Student: The target is lactoylglutathione lyase from Methanocorpusculum: MQFRMIHNNINVLDLNRSMNFYAEALGLFEVKRIVPESGDVTIVFLGDGRSDHKLELTQITGRTEPYEPGDNGRHLAFSTDDFHRSLEKHQKMGCVKSVNKASGFYYLEDPDGYTVEILPIGRG

The starting minibinder is: SRYARELELFRQQFRAARPAARYVAEARAAGDTKEAASTEKYLRLVIRRIKEEFTPAQIREFLPILLQ

The predicted pose of the binder on its target:
């Protein structure tokens, strides 16, 4: 019996805002969309075209109250082939939450307050 | 093969752009200018990534295969 990681979900207040963020910051793109007839929710799966893992974005129709990130004890990590240029890019975008120079990684904050970790290739 | 992997990567990104273009058209038809502008920005980002990932020669070779 085998299991595979296939996606993780975040709930977002504004689907287009999040899609624009992940496309600009990380080059992610829509690979699947689910819009139930009820109209209660819209779900988008984002991919990088390289791994099988997807980032699921769930927008609940009509919700305006911010989600609580909790203790921020959870994050999704990405590796990059150009760590210094990616850091400069994300700093110019204004989305860098913190930089750990001693350990060689940094965190982004997405539009809903979720943490994303950025590392050089070979660290993860 | 390398060719097959590159074509599949291109296909995935191209297929992301097509629904985005449809969403822009739908937002414009509905008069939702904010939705249209946000979706147009997303479409431009997807197209930019394709141009960064693939050479003009690769795009000229791959695009006709997908439009068949």
């Amino acid at each position: 019996m085998q299991f595979r990681m296939i996606h993780n979900n975040i709930n977002v207040l504004d689907l287009n805002r999040s899609m624009n963020f992940y496309a600009e910051a990380l080059g992610l793109f829509e690979v699947k969309r689910i819009v139930p007839e009820s109209g209660d929710v819209t779900i988008v799966f984002l991919g990088d075209g390289r791994s099988d893992h997807k980032l699921e974005l769930t927008q609940i129709t009509g919700r305006t109250e911010p989600y609580e990130p909790g203790d921020n004890g959870r994050h999704l990590a990405f590796s990059t082939d150009d760590f210094h240029r990616s850091l400069e890019k994300h700093q110019k975008m204004g989305c860098v939450k913190s930089v750990n120079k001693a350990s060689g990684f940094y965190y982004l904050e997405d539009p809903d307050g979720y943490t994303v970790e950025i590392l050089p290739i070979g660290r993860g | 093969s390398r060719y097959a992997r590159e074509l599949e990567l291109f296909r995935q990104q191209f297929r992301a752009a097509r629904p985005a273009a449809r969403y822009v058209a739908e937002a414009r038809a509905a008069g939702d200018t904010k939705e249209a502008a946000s979706t147009e920005k997303y479409l431009r980002l997807v197209i930019r990534r394709i141009k960064e990932e693939f050479t003009p020669a690769q795009i000229r070779e791959f695009l006709p295969i997908l439009l068949q």

Every structure and binding effect we discuss is computed rather than measured.

Is a candidate with the binder replacement Tyr23 to His likely to gain or lose affinity?

Tutor: Likely neither; predicted affinity holds, and the starting design stays as the reference, our best so far. Tyr23, in the binder's first helix, hydrogen bonds to target Glu30 and Arg33 and rests against Arg33. The shorter histidine only grazes Arg33, and binder Leu45 loses contact with target Asn20. Those interactions appear to be dispensable here.

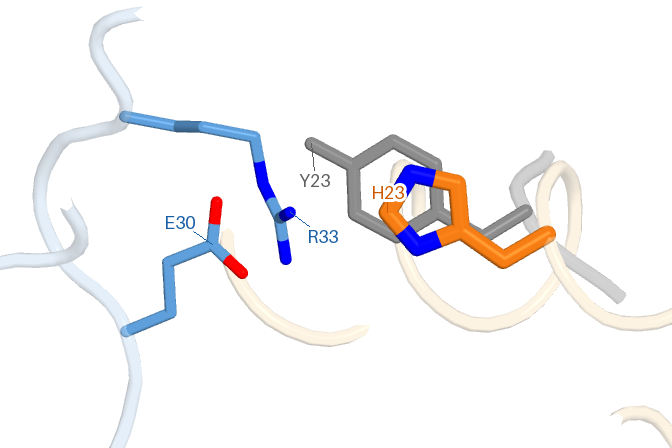
Tyr23 to His, with the old side chain in gray, the new one in orange, and target Glu30 and Arg33 in blue. The close-ups each come from a single predicted structure, whose polar contacts are dashed; the discussion ignores those that don't recur across predictions.

Student: Does Leu45 to Phe push affinity up or down?

Tutor: Far down, in the prediction. Leu45, in the binder's second helix, nestles against Asn20, Ala23 and Glu24 on a target helix. The phenylalanine candidate cannot be placed reliably, so its contacts are unknown. The ring is still hydrophobic, but may be too bulky for this spot.

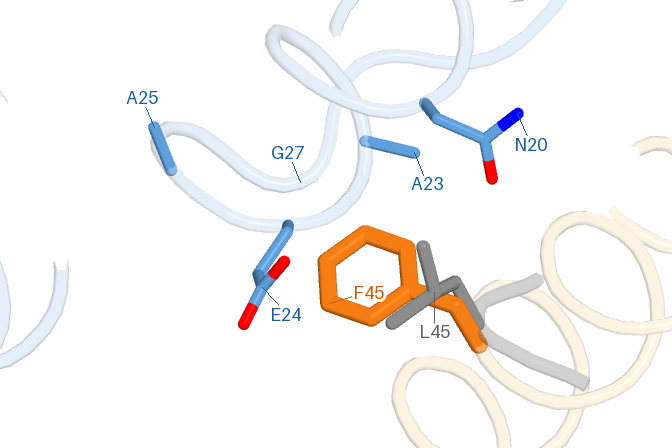
Leu45 to Phe, overlaid on the reference pose beside target Asn20, Ala23 and Glu24.

Student: Should I expect Glu53 to Tyr to leave binding intact, or change it?

Tutor: Expect a large change for the worse. Glu53, in the second helix, forms a salt bridge with Arg50 in a target loop. Tyrosine has no negative charge to offer, which plausibly explains the loss, though the candidate's position is too uncertain to show what it does instead.

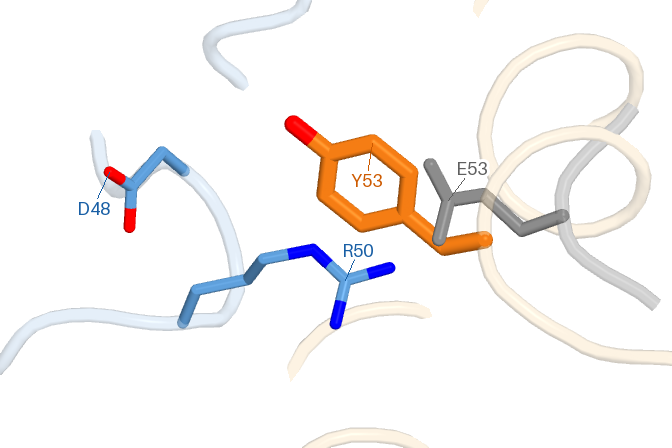
Glu53 to Tyr, with target Asp48 and Arg50.

Student: What verdict would you give Leu9 to Glu?

Tutor: Very unfavourable; predicted binding falls sharply. Leu9, in the first helix, lies against target Gly49, and no dependable arrangement emerges with glutamate. Glycine leaves the loop backbone open for a nonpolar side chain to cover. Putting a negative charge there, near target Asp48, is probably costly.

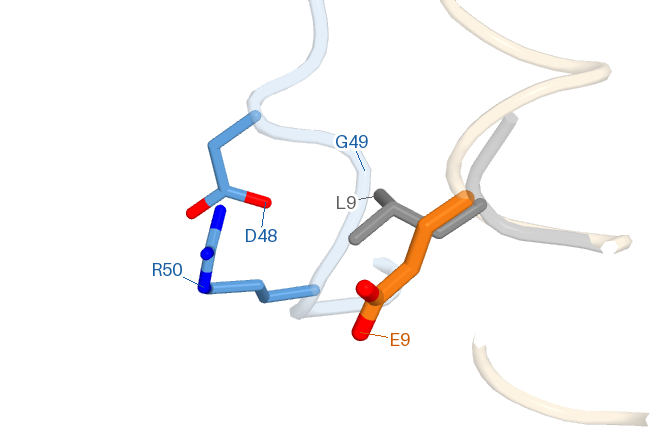
Leu9 to Glu, overlaid on the reference pose beside target Asp48, Gly49 and Arg50.

Student: Is Tyr42 to Asn likely to gain or lose affinity?

Tutor: Likely to lose a great deal, by the computation. From the second helix, Tyr42 presses against target Met19 and Ala23. Its hydroxyl hydrogen bonds to the backbone of target Glu30, and its own backbone bonds to target Asn20. The candidate has no trustworthy placement, but asparagine seems too short to supply the ring's packing or reach.

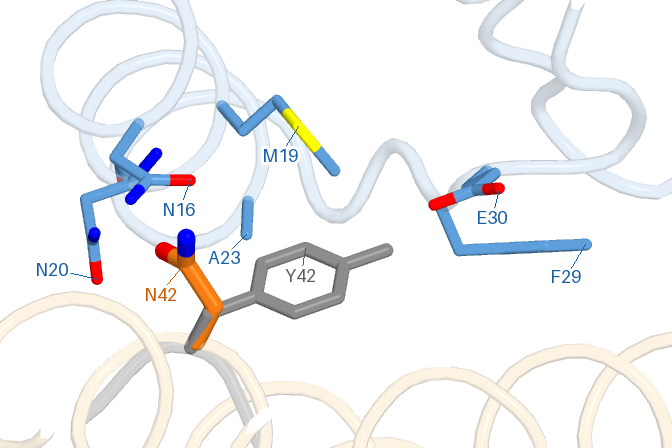
Tyr42 to Asn, overlaid on the reference pose beside target Met19, Asn20, Ala23 and Glu30.

Student: Which way does Glu35 to Gln move affinity?

Tutor: Down, according to the prediction. Glu35, in the second helix, only brushes target Asn16. Glutamine keeps the shape and removes the charge, and how that candidate sits is unresolved. So faint a contact does not explain the loss.

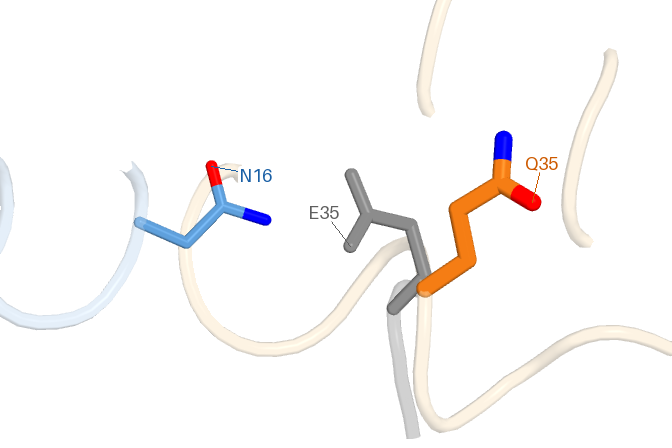
Glu35 to Gln, overlaid on the reference pose beside target Asn16.

Student: Would Leu45 to Tyr preserve binding or change it?

Tutor: Change it, with predicted binding much worse. Leucine's fit against target Asn20, Ala23 and Glu24 gives way to an uncertain binding arrangement. Phenylalanine also fares badly, which suggests that the trouble is the large, rigid ring, with or without a hydroxyl.

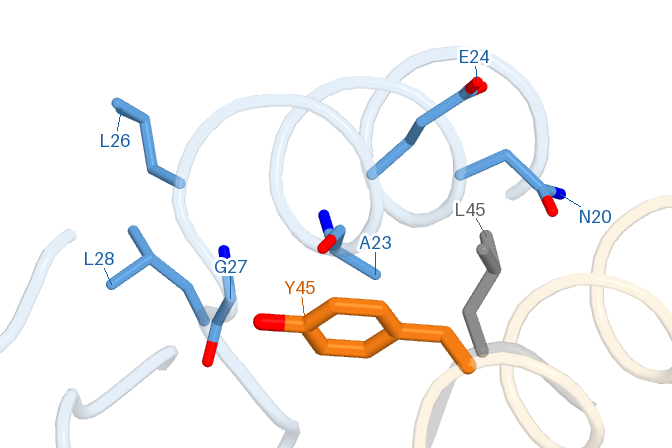
Leu45 to Tyr, overlaid on the reference pose beside target Asn20, Ala23, Glu24 and Gly27.

Student: What is your verdict on Gln13 to Met?

Tutor: Favourable; predicted binding goes up, and this candidate becomes the reference. Both side chains reach from the first helix to Phe29 on a target strand. Methionine is similar in length but trades a polar amide for a greasy thioether, probably a better partner for an aromatic ring. The gain comes although binder Tyr23 loses its hydrogen bond to target Glu30.

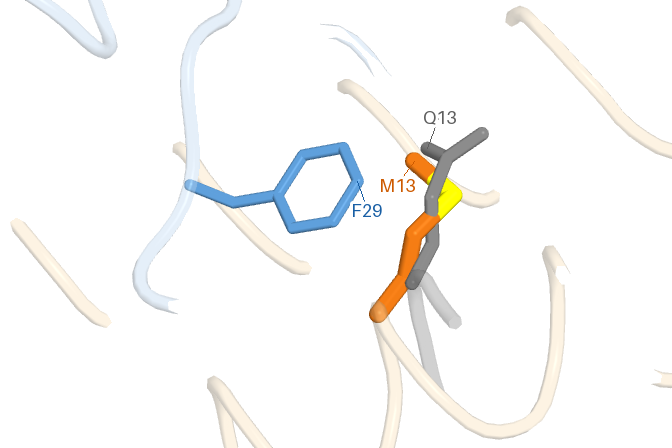
Gln13 to Met, with target Phe29.

Student: With Met13 in place, is Ser38 to Asp likely to gain or lose affinity?

Tutor: It is predicted to gain, so the reference now carries Met13 and Asp38. Ser38, in the second helix, hydrogen bonds to target Asn20 through both side chain and backbone. Aspartate keeps the backbone bond and leans on target Asn16. However, it also sits near the negative charge of target Asp14, and binder Thr39 loses a hydrogen bond to target Asn16. The added packing may help, but the contacts do not clearly account for the improvement.

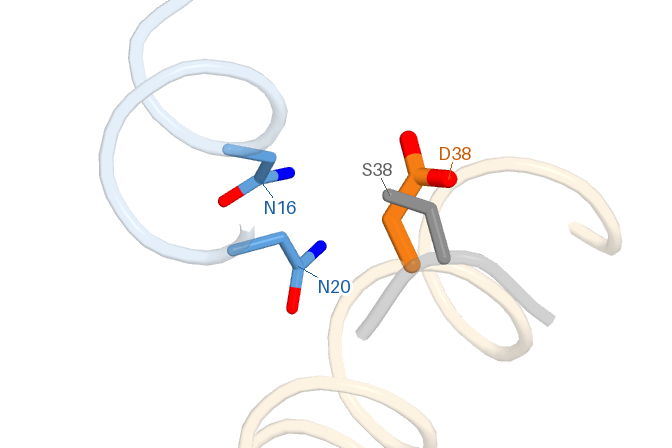
Ser38 to Asp, with target Asn16 and Asn20.

Student: In your opinion, does Leu45 to Asn raise or lower affinity?

Tutor: It lowers the modelled affinity. Asparagine still meets target Ala23 and Glu24 but gives up leucine's contact with Asn20. It is close to leucine in size, yet polar. Together with the aromatic candidates, this suggests that the position needs both moderate size and a nonpolar surface.

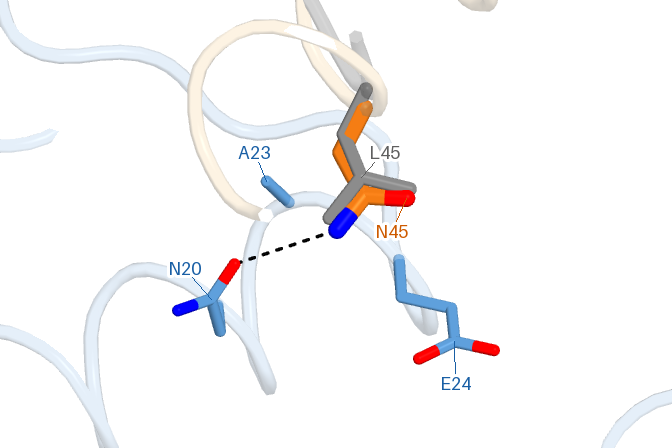
Leu45 to Asn, with target Asn20, Ala23 and Glu24.

Student: Should I expect Arg49 to Tyr to leave binding as it is?

Tutor: No, expect a change for the worse. In the reference, Arg49 of the second helix hydrogen bonds to the backbones of target Gly27 and Asp48, while lying near the positive target Arg50. Tyrosine removes that repulsion, bonds instead to the backbones of target Ala23 and Glu24, and touches Ala23 and Gly27.

Elsewhere, binder Tyr23 gains a hydrogen bond to target Arg33, but binder Lys41 loses its salt bridge to target Glu24, and binder Leu45 parts from target Asn20. Accommodating the ring may disturb its neighbours more than the new bonds repay.

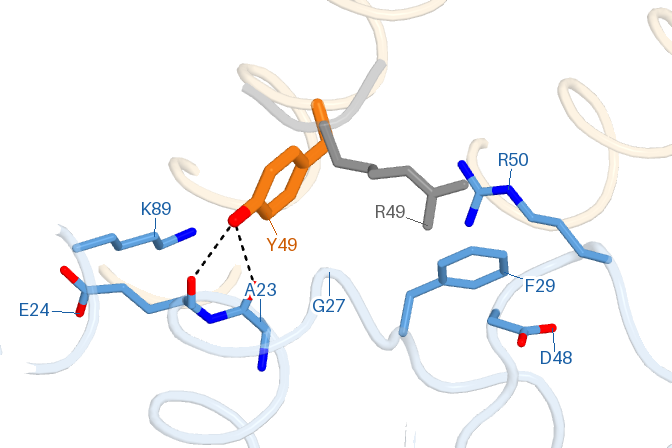
Arg49 to Tyr, with target Ala23, Glu24, Gly27, Asp48 and Arg50.

Student: How would you judge Lys41 to Gln?

Tutor: Neutral; predicted binding is about flat, and the reference keeps Lys41. Either side chain rests on target Asn20 from the second helix. Glutamine gives up the salt bridge to target Glu24, but binder Arg48 takes over that partner, and binder Tyr23 gains a hydrogen bond to target Arg33. These shifts may compensate.

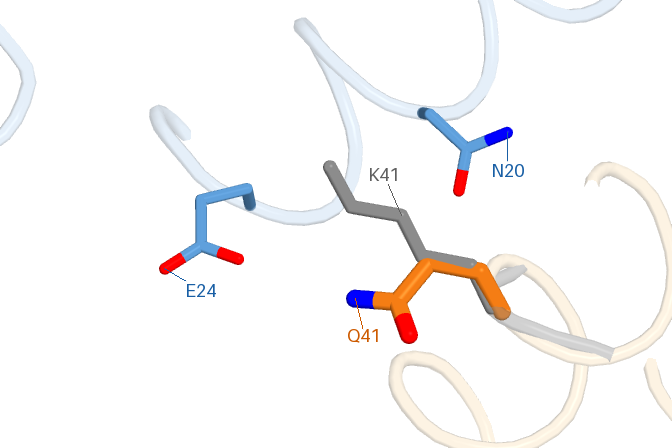
Lys41 to Gln, with target Asn20 and Glu24.

Student: Would you assess Met13 to Trp as gaining or losing affinity?

Tutor: Losing heavily, in the prediction. Tryptophan keeps the contact with target Phe29 and adds Gly27, while binder Tyr23 gains hydrogen bonds to target Glu30 and Arg33. But binder Lys41 loses its salt bridge to target Glu24, and binder Arg49 its bonds to the backbones of target Gly27 and Asp48. The bulky indole may shift the second helix, so that more local contact makes a poorer overall fit.

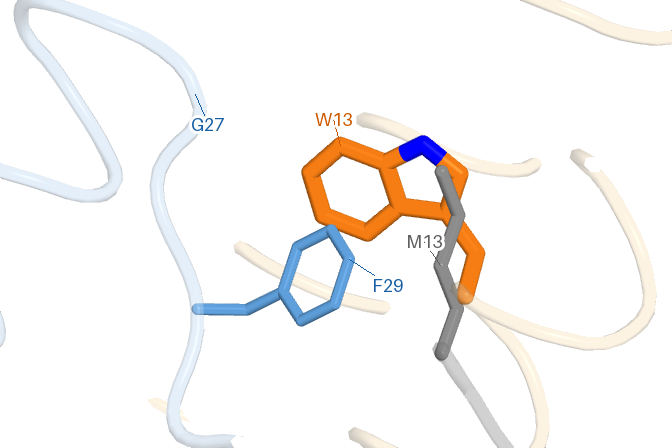
Met13 to Trp, with target Gly27 and Phe29.

Student: Does Val46 to Glu send affinity up or down?

Tutor: Steeply down, as computed. Val46, in the second helix, only skims target Phe29, and the glutamate candidate has no reliable docked position. That slight contact alone cannot explain the drop. Perhaps a charge is poorly tolerated beside the ring, or it upsets packing between the binder's own helices.

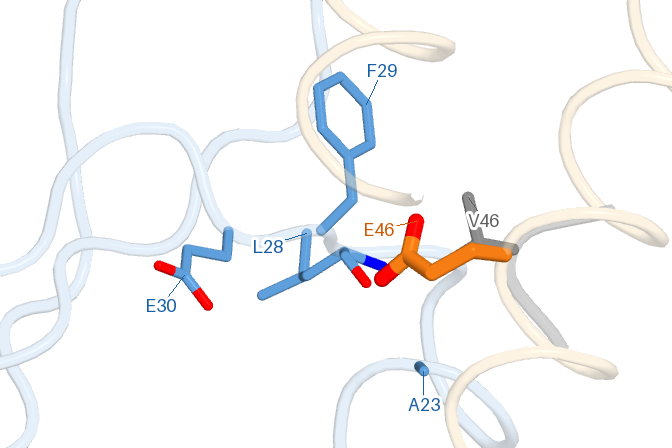
Val46 to Glu, overlaid on the reference pose beside target Ala23, Leu28, Phe29 and Glu30.

Student: Does Arg49 to Asn leave binding intact, or alter it?

Tutor: It alters predicted binding greatly for the better, and Asn49 joins the reference. Arginine's bonds to the backbones of target Gly27 and Asp48 are exchanged for a hydrogen bond to the backbone of target Ala23, and the positive charge beside target Arg50 is gone. Binder Tyr23 also gains hydrogen bonds to target Glu30 and Arg33 and settles against Glu30. Tyrosine at position 49 removes the charge too, yet fares worse than arginine, so the benefit probably depends on being compact as well as neutral.

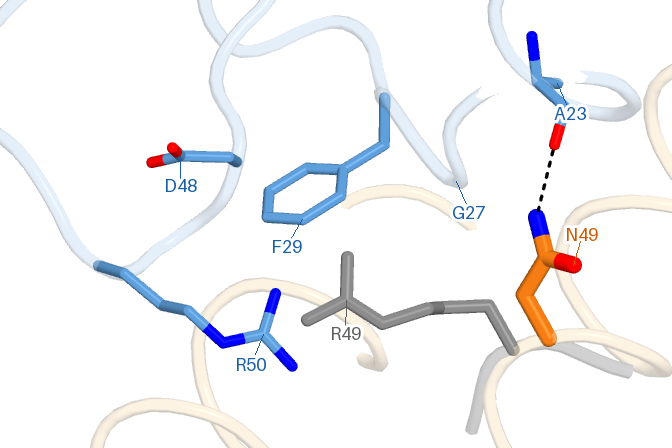
Arg49 to Asn, with target Ala23, Gly27, Asp48 and Arg50.

Student: Is Glu35 to Lys likely to gain or lose affinity?

Tutor: It is expected to lose. In this reference, Glu35 hydrogen bonds to target Asn16, which lysine hardly reaches. A new salt bridge between binder Arg48 and target Glu24 apparently does not make up for it. Glutamate can accept a hydrogen bond from the asparagine amide and lysine cannot, which may matter here.

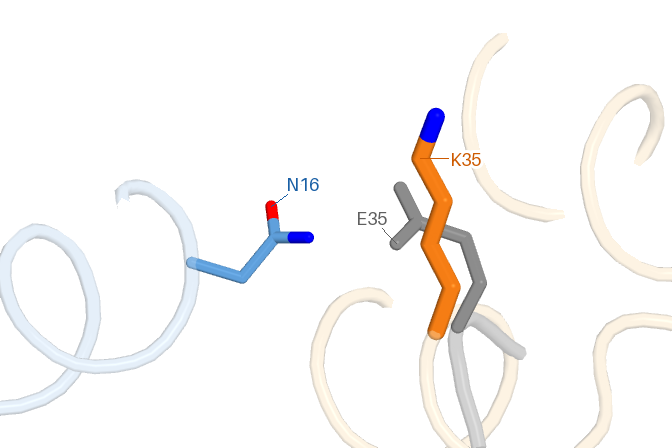
Glu35 to Lys, with target Asn16.

Student: Which verdict fits Glu35 to Thr?

Tutor: Unfavourable; predicted binding goes down, and Glu35 stays. The hydrogen bond to target Asn16 fades to a marginal contact, probably because threonine is too short. Binder Leu9 picks up target Phe29, while binder Tyr23 no longer rests against target Glu30. Since glutamine also fares worse in the starting design, both reach and negative charge may count.

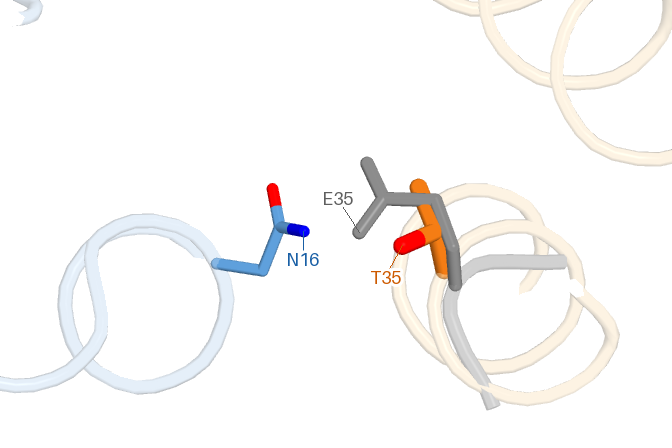
Glu35 to Thr, with target Asn16.

Student: Which design comes out best overall?

Tutor: The one combining Gln13 to Met, Ser38 to Asp and Arg49 to Asn. It is predicted to bind far better than the start, with a confidently modelled interface.

Its sequence is: SRYARELELFRQMFRAARPAARYVAEARAAGDTKEAADTEKYLRLVIRNIKEEFTPAQIREFLPILLQ

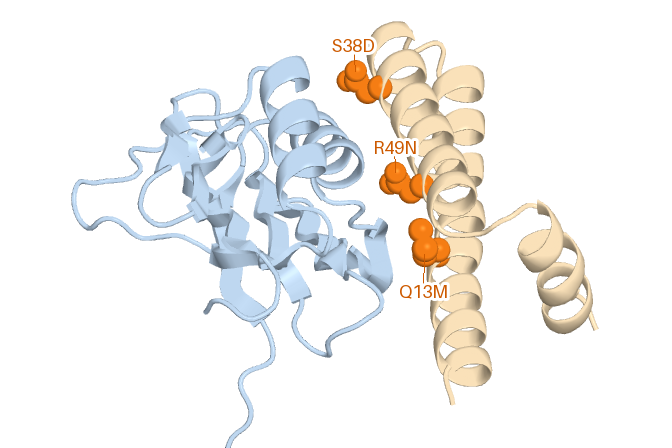
The whole final complex, with the target in pale blue, the binder in pale orange, and side chains that differ from the start as orange spheres.

Student: What does this target want from a binder?

Tutor: The predictions favor a closely fitted nonpolar centre. On the binder's first helix, Leu9 covers target Gly49, and a flexible, hydrophobic Met13 joins Gln12 and Ala16 around target Phe29. On the second, Tyr42 supplies a ring against target Met19 and Ala23 and a hydroxyl for the Glu30 backbone, while a medium-sized, aliphatic Leu45 fits the target helix.

Around that centre, they favor a small, neutral Asn49 bonding to the backbone of target Ala23, and acidic binder residues: Glu53 paired with target Arg50, and Glu35 and Asp38 beside target Asn16. Binder positions 23 and 41 seem more forgiving, at least of histidine and glutamine respectively.

They argue against aromatic rings at binder positions 45, 49 and 53, tryptophan at 13, asparagine at 42 or 45, glutamate at 9 or 46, and giving up the acid at 35. A side chain that fits its space appears to matter more than one that simply adds contacts.